# Designing a minibinder for a SAWADEE domain-containing protein

The target is a SAWADEE domain-containing protein from Kalanchoe fedtschenkoi.

Target sequence: MHAEFFPAMEMDHQDRNNTSPNEWAKLSTVPKVRPANKPLDGSKKGKDDEADLSKVEFEARSSKDGAWYDVDRILSHRSLPSGEVEVHVRFLGFGADEDEWVNLASSVRERSVPIEPYDCHLVNVGDILLCYQEKRDQAIYYDVRVLEIERRTHDMRGCRCLFSVQKEYDKSEEKVWLRRLCWCRKSPGH

Starting binder: QRRRARTFEEAQALREQQRQQRAEGETEEQIRQKAFVLFQLLGLSLEEQRDFLERNLARFEVQ

Co-folded model of the target and the binder:
Amino acid sequence: MHAEFFPAMEMDHQDRNNTSPNEWAKLSTVPKVRPANKPLDGSKKGKDDEADLSKVEFEARSSKDGAWYDVDRILSHRSLPSGEVEVHVRFLGFGADEDEWVNLASSVRERSVPIEPYDCHLVNVGDILLCYQEKRDQAIYYDVRVLEIERRTHDMRGCRCLFSVQKEYDKSEEKVWLRRLCWCRKSPGH
Amino acid sequence: QRRRARTFEEAQALREQQRQQRAEGETEEQIRQKAFVLFQLLGLSLEEQRDFLERNLARFEVQ
């Protein structure tokens, strides 16, 4: 009963929900919707503004540590002789001295969104997700693969399921609550 | 260390602060670079790309 129960404090329900930050937690849009948006009309239910490029945000994987960071700007792009495309990114909250050229296909994607408790059942063993890790001197997001799920009845504190995950970067394993997990936008055929 | 990623709340607050500091939002070049990345990630057809650019760059047109 000792070192295992993680996150004893997470249940205190930090009021991080200042604003359900991204209603896209449903993820239903990703695989096919190009601008990731509803039909442009039919009835125009006032969602048109969410369809434009001003709402699109990216994250990129830094070559320095393999972790995903929010992108502030795409500064430029270039094609390599191999046909691969690299993009020059400014990371959100960092200065120009941290700019990187990263491979677009492997290291850039639309920003991940938190998984909401009501979508907990959509997570399956084998899924690749983005996981927040906080350690003594690190607070970073890594891709993880879901190895096992202990399903439990939720309560007013939220999702109570335990997710065993393995970091893609170093293969280490841990158990986490849903609140540390985000939907990442994956290409078909990962 | 510099390896601190931002939580969603922190990132949202930072983007809002930056939006308030910018007088006009994104420049045309910034929009074109973002569009390029998005088009590659989604594999859009040339017609779809054109439609997106027209909608998102309309305020820069001077025709």
């Amino acid at each position: 009963m000792h070192a295992e129960f993680f996150p004893a404090m997470e249940m205190d329900h930090q009021d991080r929900n200042n604003t359900s930050p991204n209603e896209w937690a449903k993820l239903s849009t990703v695989p096919k919707v190009r601008p990731a948006n509803k039909p442009l009309d039919g009835s125009k239910k006032g969602k048109d503004d969410e369809a434009d490029l001003s709402k699109v945000e990216f994250e990129a994987r830094s070559s320095k540590d393999g972790a995903w960071y929010d992108v502030d700007r795409i500064l430029s792009h270039r094609s390599l002789p191999s046909g691969e495309v690299e993009v020059h990114v400014r990371f959100l909250g960092f200065g120009a001295d941290e700019d990187e050229w990263v491979n677009l296909a492997s290291s850039v994607r639309e920003r991940s969104v938190p998984i909401e408790p009501y979508d907990c059942h959509l997570v399956n063993v084998g899924d690749i997700l983005l996981c927040y890790q906080e350690k003594r001197d690190q607070a970073i997001y890594y891709d993880v693969r879901v190895l096992e799920i202990e399903r439990r009845t939720h309560d007013m504190r939220g999702c109570r399921c335990l997710f065993s995950v393995q970091k893609e970067y170093d293969k280490s394993e841990e158990k986490v609550w849903l609140r540390r997990l985000c939907w990442c936008r994956k290409s078909p055929g990962h | 260390q510099r390896r601190r990623a931002r939580t969603f709340e922190e990132a949202q607050a930072l983007r809002e602060q930056q939006r308030q500091q910018r007088a006009e939002g994104e420049t045309e070049e910034q929009i074109r670079q973002k569009a390029f990345v998005l088009f590659q990630l989604l594999g859009l057809s040339l017609e779809e790309q054109r439609d997106f650019l027209e909608r998102n760059l309309a305020r820069f047109e001077v025709q």

All structures and binding effects here are inferred by computation, not observed in experiments.

## Arg2Pro and Arg6Lys

In the binder's opening loop, Arg2 touches target Phe94 near the like-charged Lys64, while Arg6 hydrogen-bonds to the target's Leu92 and Gly93 backbone. What do proline and lysine do here?

Result: The mutant comes out ahead in the prediction and becomes the reference, the design to beat. Pro2 makes no lasting contact. In a shifted pose, Lys6 keeps the Gly93 bond, touches Phe94 and pairs backbones with target Ala139. That pairing or reduced repulsion may help.

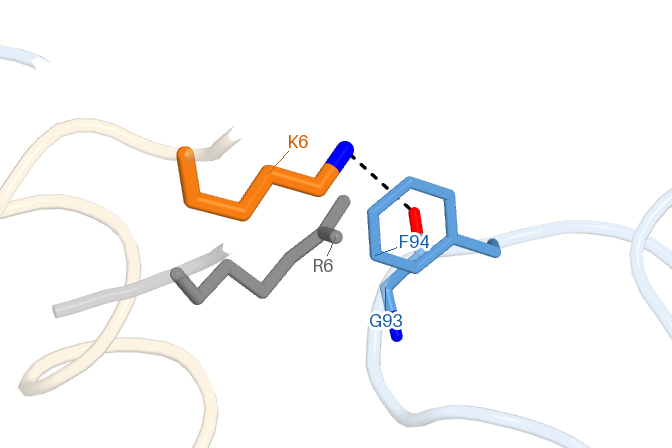
Arg6Lys beside target Gly93 and Phe94, with the old side chain gray, the new one orange and target residues blue. Dashes in these pictures mark polar contacts in a single prediction; only those that persist from model to model count as bonds in the text.

## Ile31Pro, Gln40Asn, Glu48Gln and Phe52Tyr

In binder helix 2, Ile31 grazes target Leu53 and Gln40 meets target Leu104. In helix 3, Glu48 has no steady partner and Phe52 rests on target Ala51 and Leu53. How do these substitutions fare?

Result: This is a poorer predicted binder, so the reference stays. Asn40 retains Leu104, Tyr52 keeps only Leu53, and Pro31 and Gln48 lack steady contacts. Proline may disturb helix 2, though its effect is not isolated.

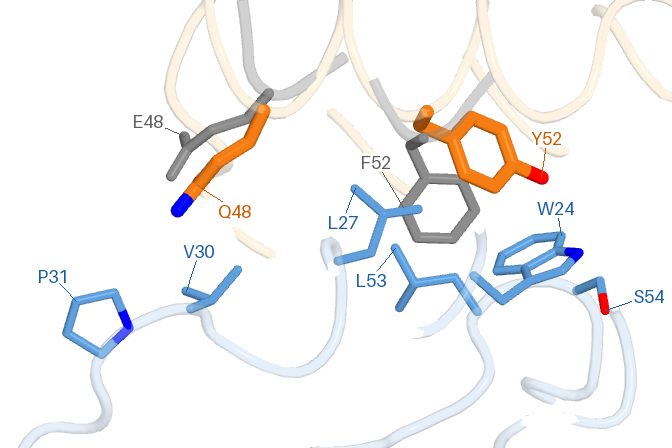
Phe52Tyr and Glu48Gln with target Trp24, Leu27, Leu53 and Ser54.

## Ala11Leu, Gln18Ser, Gln33Glu and Leu42Arg

Binder Ala11 (helix 1) and Leu42 (helix 2) have no steady partners. Gln18 contacts target Val71, Asp72, Leu92 and Arg111, and Gln33 contacts target Ile74 and His77. What follows from changing all four?

Result: The prediction puts this mutant ahead, making it the reference. Leu11 reaches target Tyr141, Ser18 bonds only to Asp72, Glu33 adds target Ser76, and Arg42 forms a salt bridge with target Glu110. Added packing and charge pairing may contribute, but no single substitution can be credited.

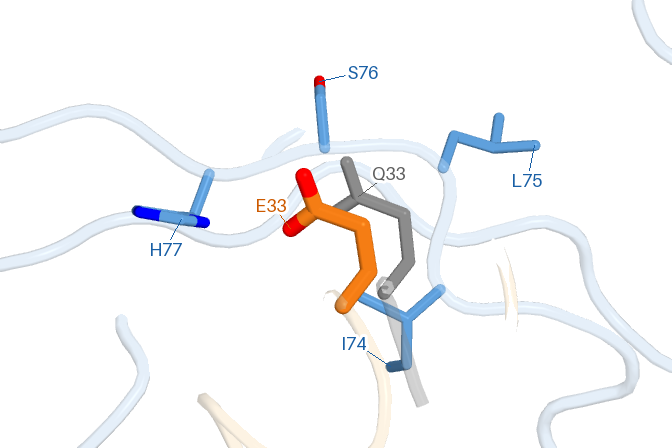
Gln33Glu with target Ile74, Leu75, Ser76 and His77.

## Glu9Ile and Arg15Ser

In binder helix 1, Glu9 has no steady contact, while Arg15 pairs with target Asp70 beside the positive Arg111. Does that salt bridge matter?

Result: Predicted binding is about unchanged, and the reference stands. Ile9 stays unengaged and Ser15 only brushes the target. Perhaps relief from repulsion offsets the lost bridge.

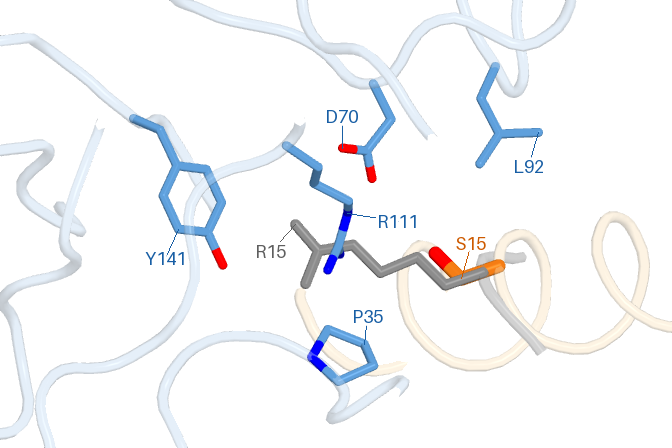
Arg15Ser with target Asp70, Leu92 and Arg111.

## Phe36Tyr and Val37Ile

In binder helix 2, Phe36 lies against target His77 and Val85, and Val37 against target Phe58, Ile74 and Val87. What does a little more bulk do?

Result: The mutant draws level in the prediction and is not kept. Tyr36 trades Val85 for target Trp24, and Ile37 adds target Leu104. This hydrophobic surface seems adequately filled already.

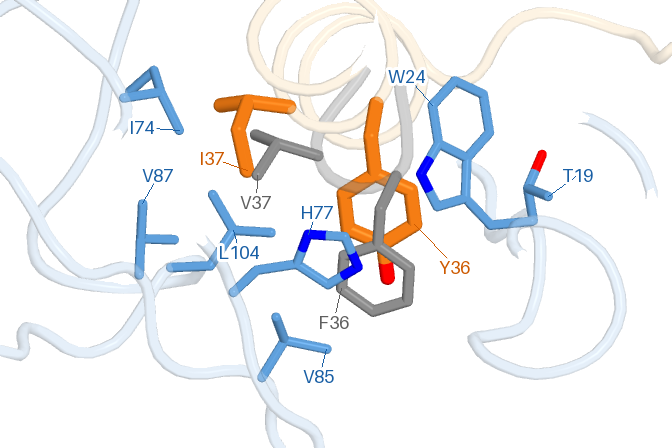
Val37Ile and Phe36Tyr with target Trp24, Ile74, His77, Val85, Val87 and Leu104.

## Phe8Lys and Phe36Tyr

Binder Phe8, in helix 1, skims target Glu134, Asp137, Ala139 and Tyr141; Phe36 rests on target His77 and Val85. How do lysine and tyrosine compare?

Result: Little changes in the prediction, so the reference remains. Lys8 hydrogen-bonds to target Tyr132 and Tyr36 adds target Trp24, apparently to little net effect.

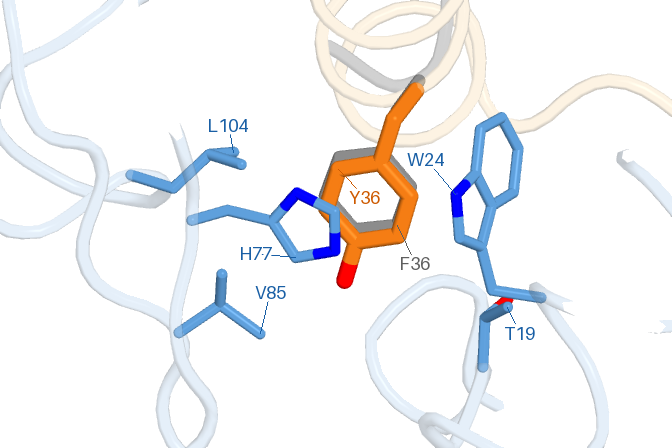
Phe36Tyr with target Trp24, His77 and Val85.

## Arg19Lys, Glu26Tyr, Glu33Phe and Lys34Glu

Binder Arg19 pairs with target Glu57, and loop residue Glu26 grazes target Leu53 and Ser54. Glu33 bonds to target His77, while Lys34 bonds to the target's Leu53 backbone and touches Val56 and Phe58. What happens when charges and rings are redistributed?

Result: The mutant falls behind in the prediction and is dropped. Lys19 loses the bridge, Tyr26 meets Leu53, and Phe33 touches His77 without bonding. Glu34 bonds to target Ile74's backbone instead of Leu53's. Reversing this charge near an acidic target stretch is one plausible cost.

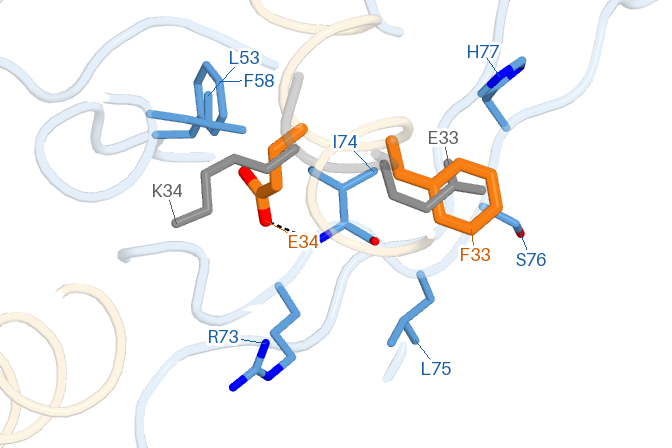
Lys34Glu and Glu33Phe with target Leu53, Phe58, Ile74 and His77.

## Arg15Met and Arg19Lys

These arginines in binder helix 1 pair with target Asp70 and Glu57 respectively, both near the like-charged Arg111. Can they be replaced together?

Result: Predicted binding holds about steady, leaving the reference in place. Met15 lies against target Glu57, Asp70, Leu92 and Arg111, and Lys19 pairs with target Glu4. Neither original bridge appears essential.

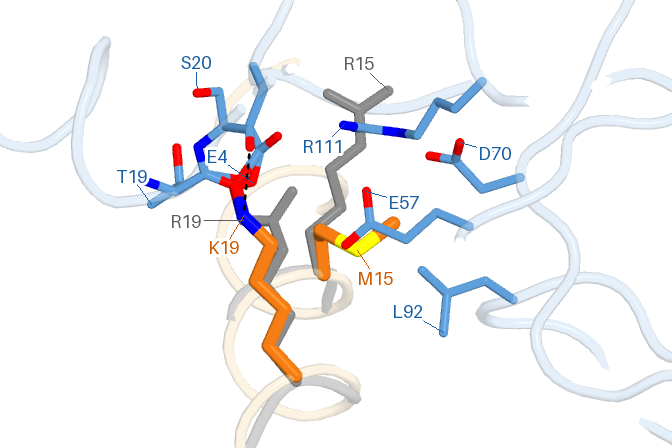
Arg15Met and Arg19Lys with target Glu4, Glu57, Asp70, Leu92 and Arg111.

## Ala5Ser, Phe8His, Glu26Pro and Ala35Gly

Binder Ala5 bonds through its backbone to target Gln138. Phe8 skims the region around target Ala139, while Glu26 and Ala35 graze target Leu53. How much do such light contacts matter?

Result: This is a far poorer predicted binder and is discarded. Ser5 loses the bond, His8 meets target Tyr132, Pro26 disengages and Gly35 still grazes Leu53. The contacts hardly explain so large a drop; glycine may loosen helix 2, or proline strain the preceding loop.

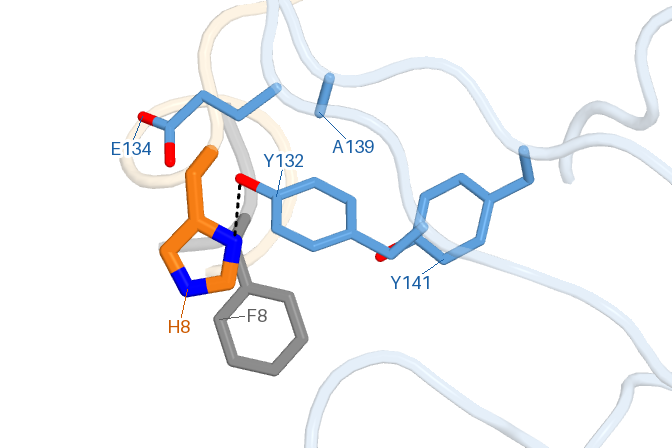
Phe8His with target Tyr132, Glu134, Ala139 and Tyr141.

## Lys6Gln and Arg42Thr

Binder Lys6 contacts target Gly93, Phe94 and Ala139, and Arg42 pairs with target Glu110. Are these positive charges needed?

Result: The prediction is much the same, and the reference holds. Gln6 keeps Phe94 and the Ala139 backbone pairing, and bonds to target Leu92's backbone. Thr42 only brushes Glu110, suggesting that this bridge is dispensable.

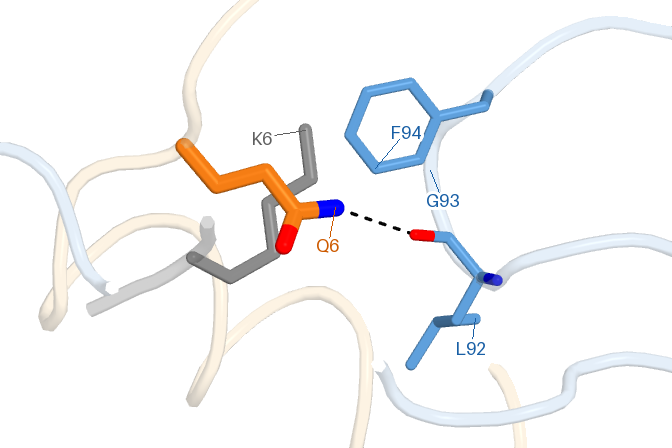
Lys6Gln with target Leu92, Gly93 and Phe94.

## Arg15Ala and Glu33Lys

Binder Arg15 pairs with target Asp70, while Glu33 touches target Ile74 and Ser76 and bonds to His77. What comes of removing one charge and reversing the other?

Result: Neither design leads in the prediction, so the reference stays. Ala15 loses the bridge. Lys33 keeps Ile74 and bonds to target Leu75's backbone, which suggests that position 33 accepts either charge.

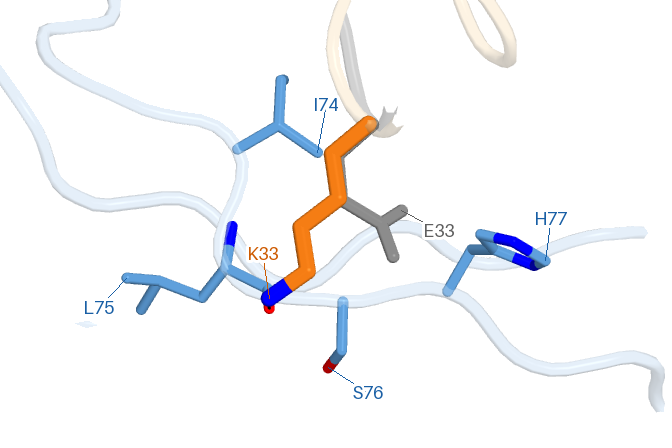
Glu33Lys with target Ile74, Leu75, Ser76 and His77.

## Phe8Tyr and Phe36Tyr

Binder Phe8 lightly touches the region around target Ala139, and Phe36 lies on target His77 and Val85. What does a hydroxyl on each ring do?

Result: The mutant is a comparable predicted binder and is not adopted. Tyr8 meets target Tyr132 and Tyr36 adds target Trp24. Both sites seem to have room for a hydroxyl without rewarding it.

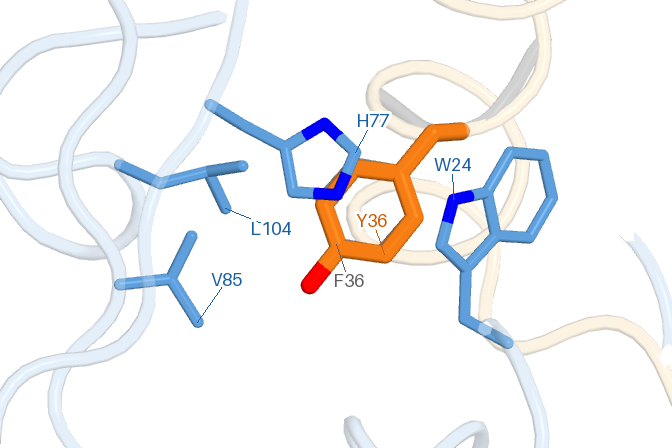
Phe36Tyr with target Trp24, His77, Val85 and Leu104.

## Leu11Phe and Leu41Ile

Binder Leu11 touches target Tyr141, while Leu41, in helix 2, nestles against target Phe58, Leu104, Val108 and Arg109. Does hydrophobic shape matter?

Result: The prediction scarcely moves, and the reference is retained. Phe11 switches to target Tyr69, Phe94 and Ala139, while Ile41 loses Leu104. Either both shapes are tolerated or their effects cancel.

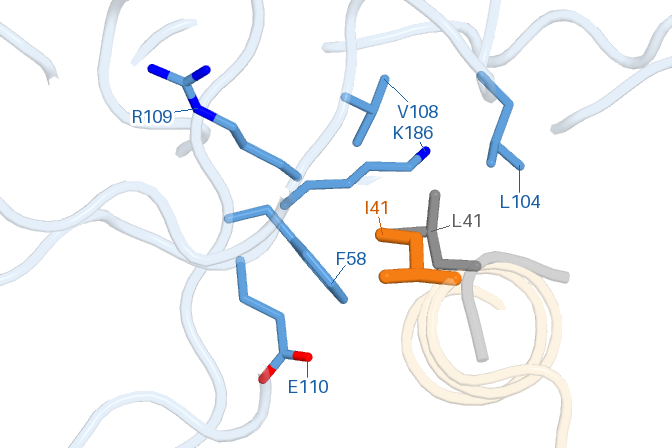
Leu41Ile with target Phe58, Leu104, Val108 and Arg109.

## Lys6Asn, Arg22Asp, Ala35Glu and Leu38Phe

Binder Lys6 pairs backbones with target Ala139, and Arg22, in helix 1, bonds to target Ser54 and Glu57. In helix 2, Ala35 grazes target Leu53, and Leu38 rests on target Val56, Phe58 and Glu110. How does this combination fare?

Result: It comes out far behind in the prediction and is set aside. Asn6 barely reaches Ala139, Asp22 pairs with target Arg73 instead, and Glu35 and Phe38 touch Leu53. Binder Ala5 and Arg19 also lose their bonds to target Gln138 and Glu57. Lost loop anchoring, added acidity or crowding could each contribute.

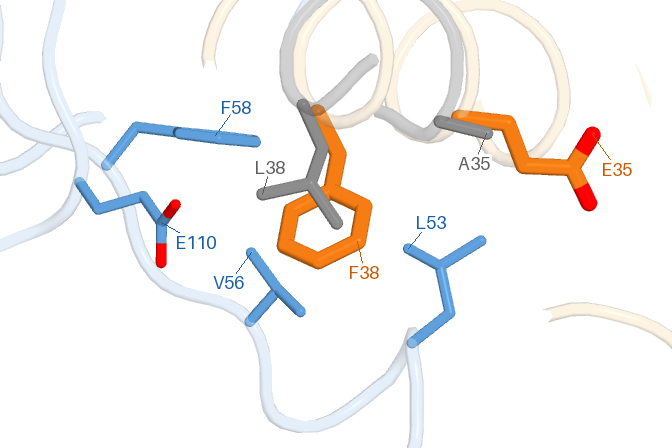
Leu38Phe and Ala35Glu with target Leu53, Val56, Phe58 and Glu110.

## Ala5Pro, Thr7Ser, Ile31Val and Lys34Arg

In the binder's loop, Ala5 bonds to target Gln138 and Thr7 touches target Asp137. In helix 2, Ile31 grazes target Leu53 and Lys34 bonds to its backbone. What do these replacements bring?

Result: The two designs are roughly tied in the prediction, and the reference stands. Pro5 loses the bond but touches target Gln138 and Ile140, Ser7 loosens, and Val31 settles on Leu53. Arg34 bonds to the target's Leu53 and Val56 backbone, probably preserving lysine's role.

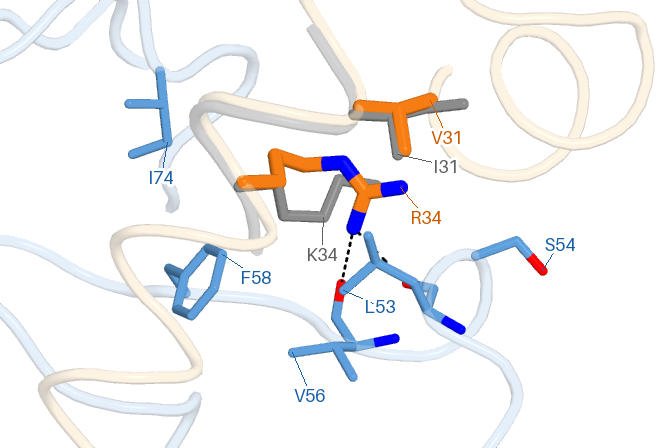
Lys34Arg and Ile31Val with target Leu53, Val56, Phe58 and Ile74.

## The best design

The best design carries Arg2Pro, Arg6Lys, Ala11Leu, Gln18Ser, Gln33Glu and Leu42Arg. It is a far better predicted binder than the start, with a confidently modelled interface.

Final sequence: QPRRAKTFEELQALREQSRQQRAEGETEEQIREKAFVLFQLRGLSLEEQRDFLERNLARFEVQ

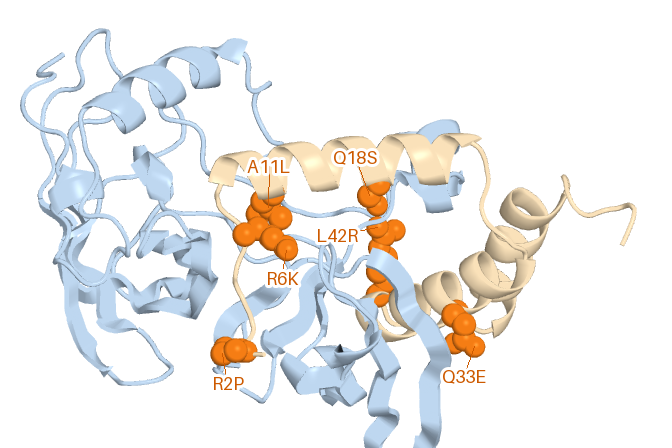
The final complex, with the target pale blue, the binder pale orange and side chains that differ from the start as orange spheres.

## What this target wants

The predictions favor a hydrophobic face on binder helix 2: an aromatic ring at 36 against target His77 and Val85, and aliphatic side chains at 37, 38 and 41 around target Phe58. Binder Phe52 and Asn56 add contacts around target Leu53.

They also favor lysine or arginine at binder 34, bonding to target Leu53's backbone, and keeping Arg22 near target Glu57. At binder 6, lysine or glutamine preserves the backbone pairing with target Ala139. Positions 8, 15, 33 and 42 tolerate varied chemistry, and extra contacts alone do not ensure a predicted gain.

The changes to avoid are proline or glycine within helix 2 and acidic residues at binder 22, 34 or 35. Each appears only alongside other substitutions, so these cautions remain inferences.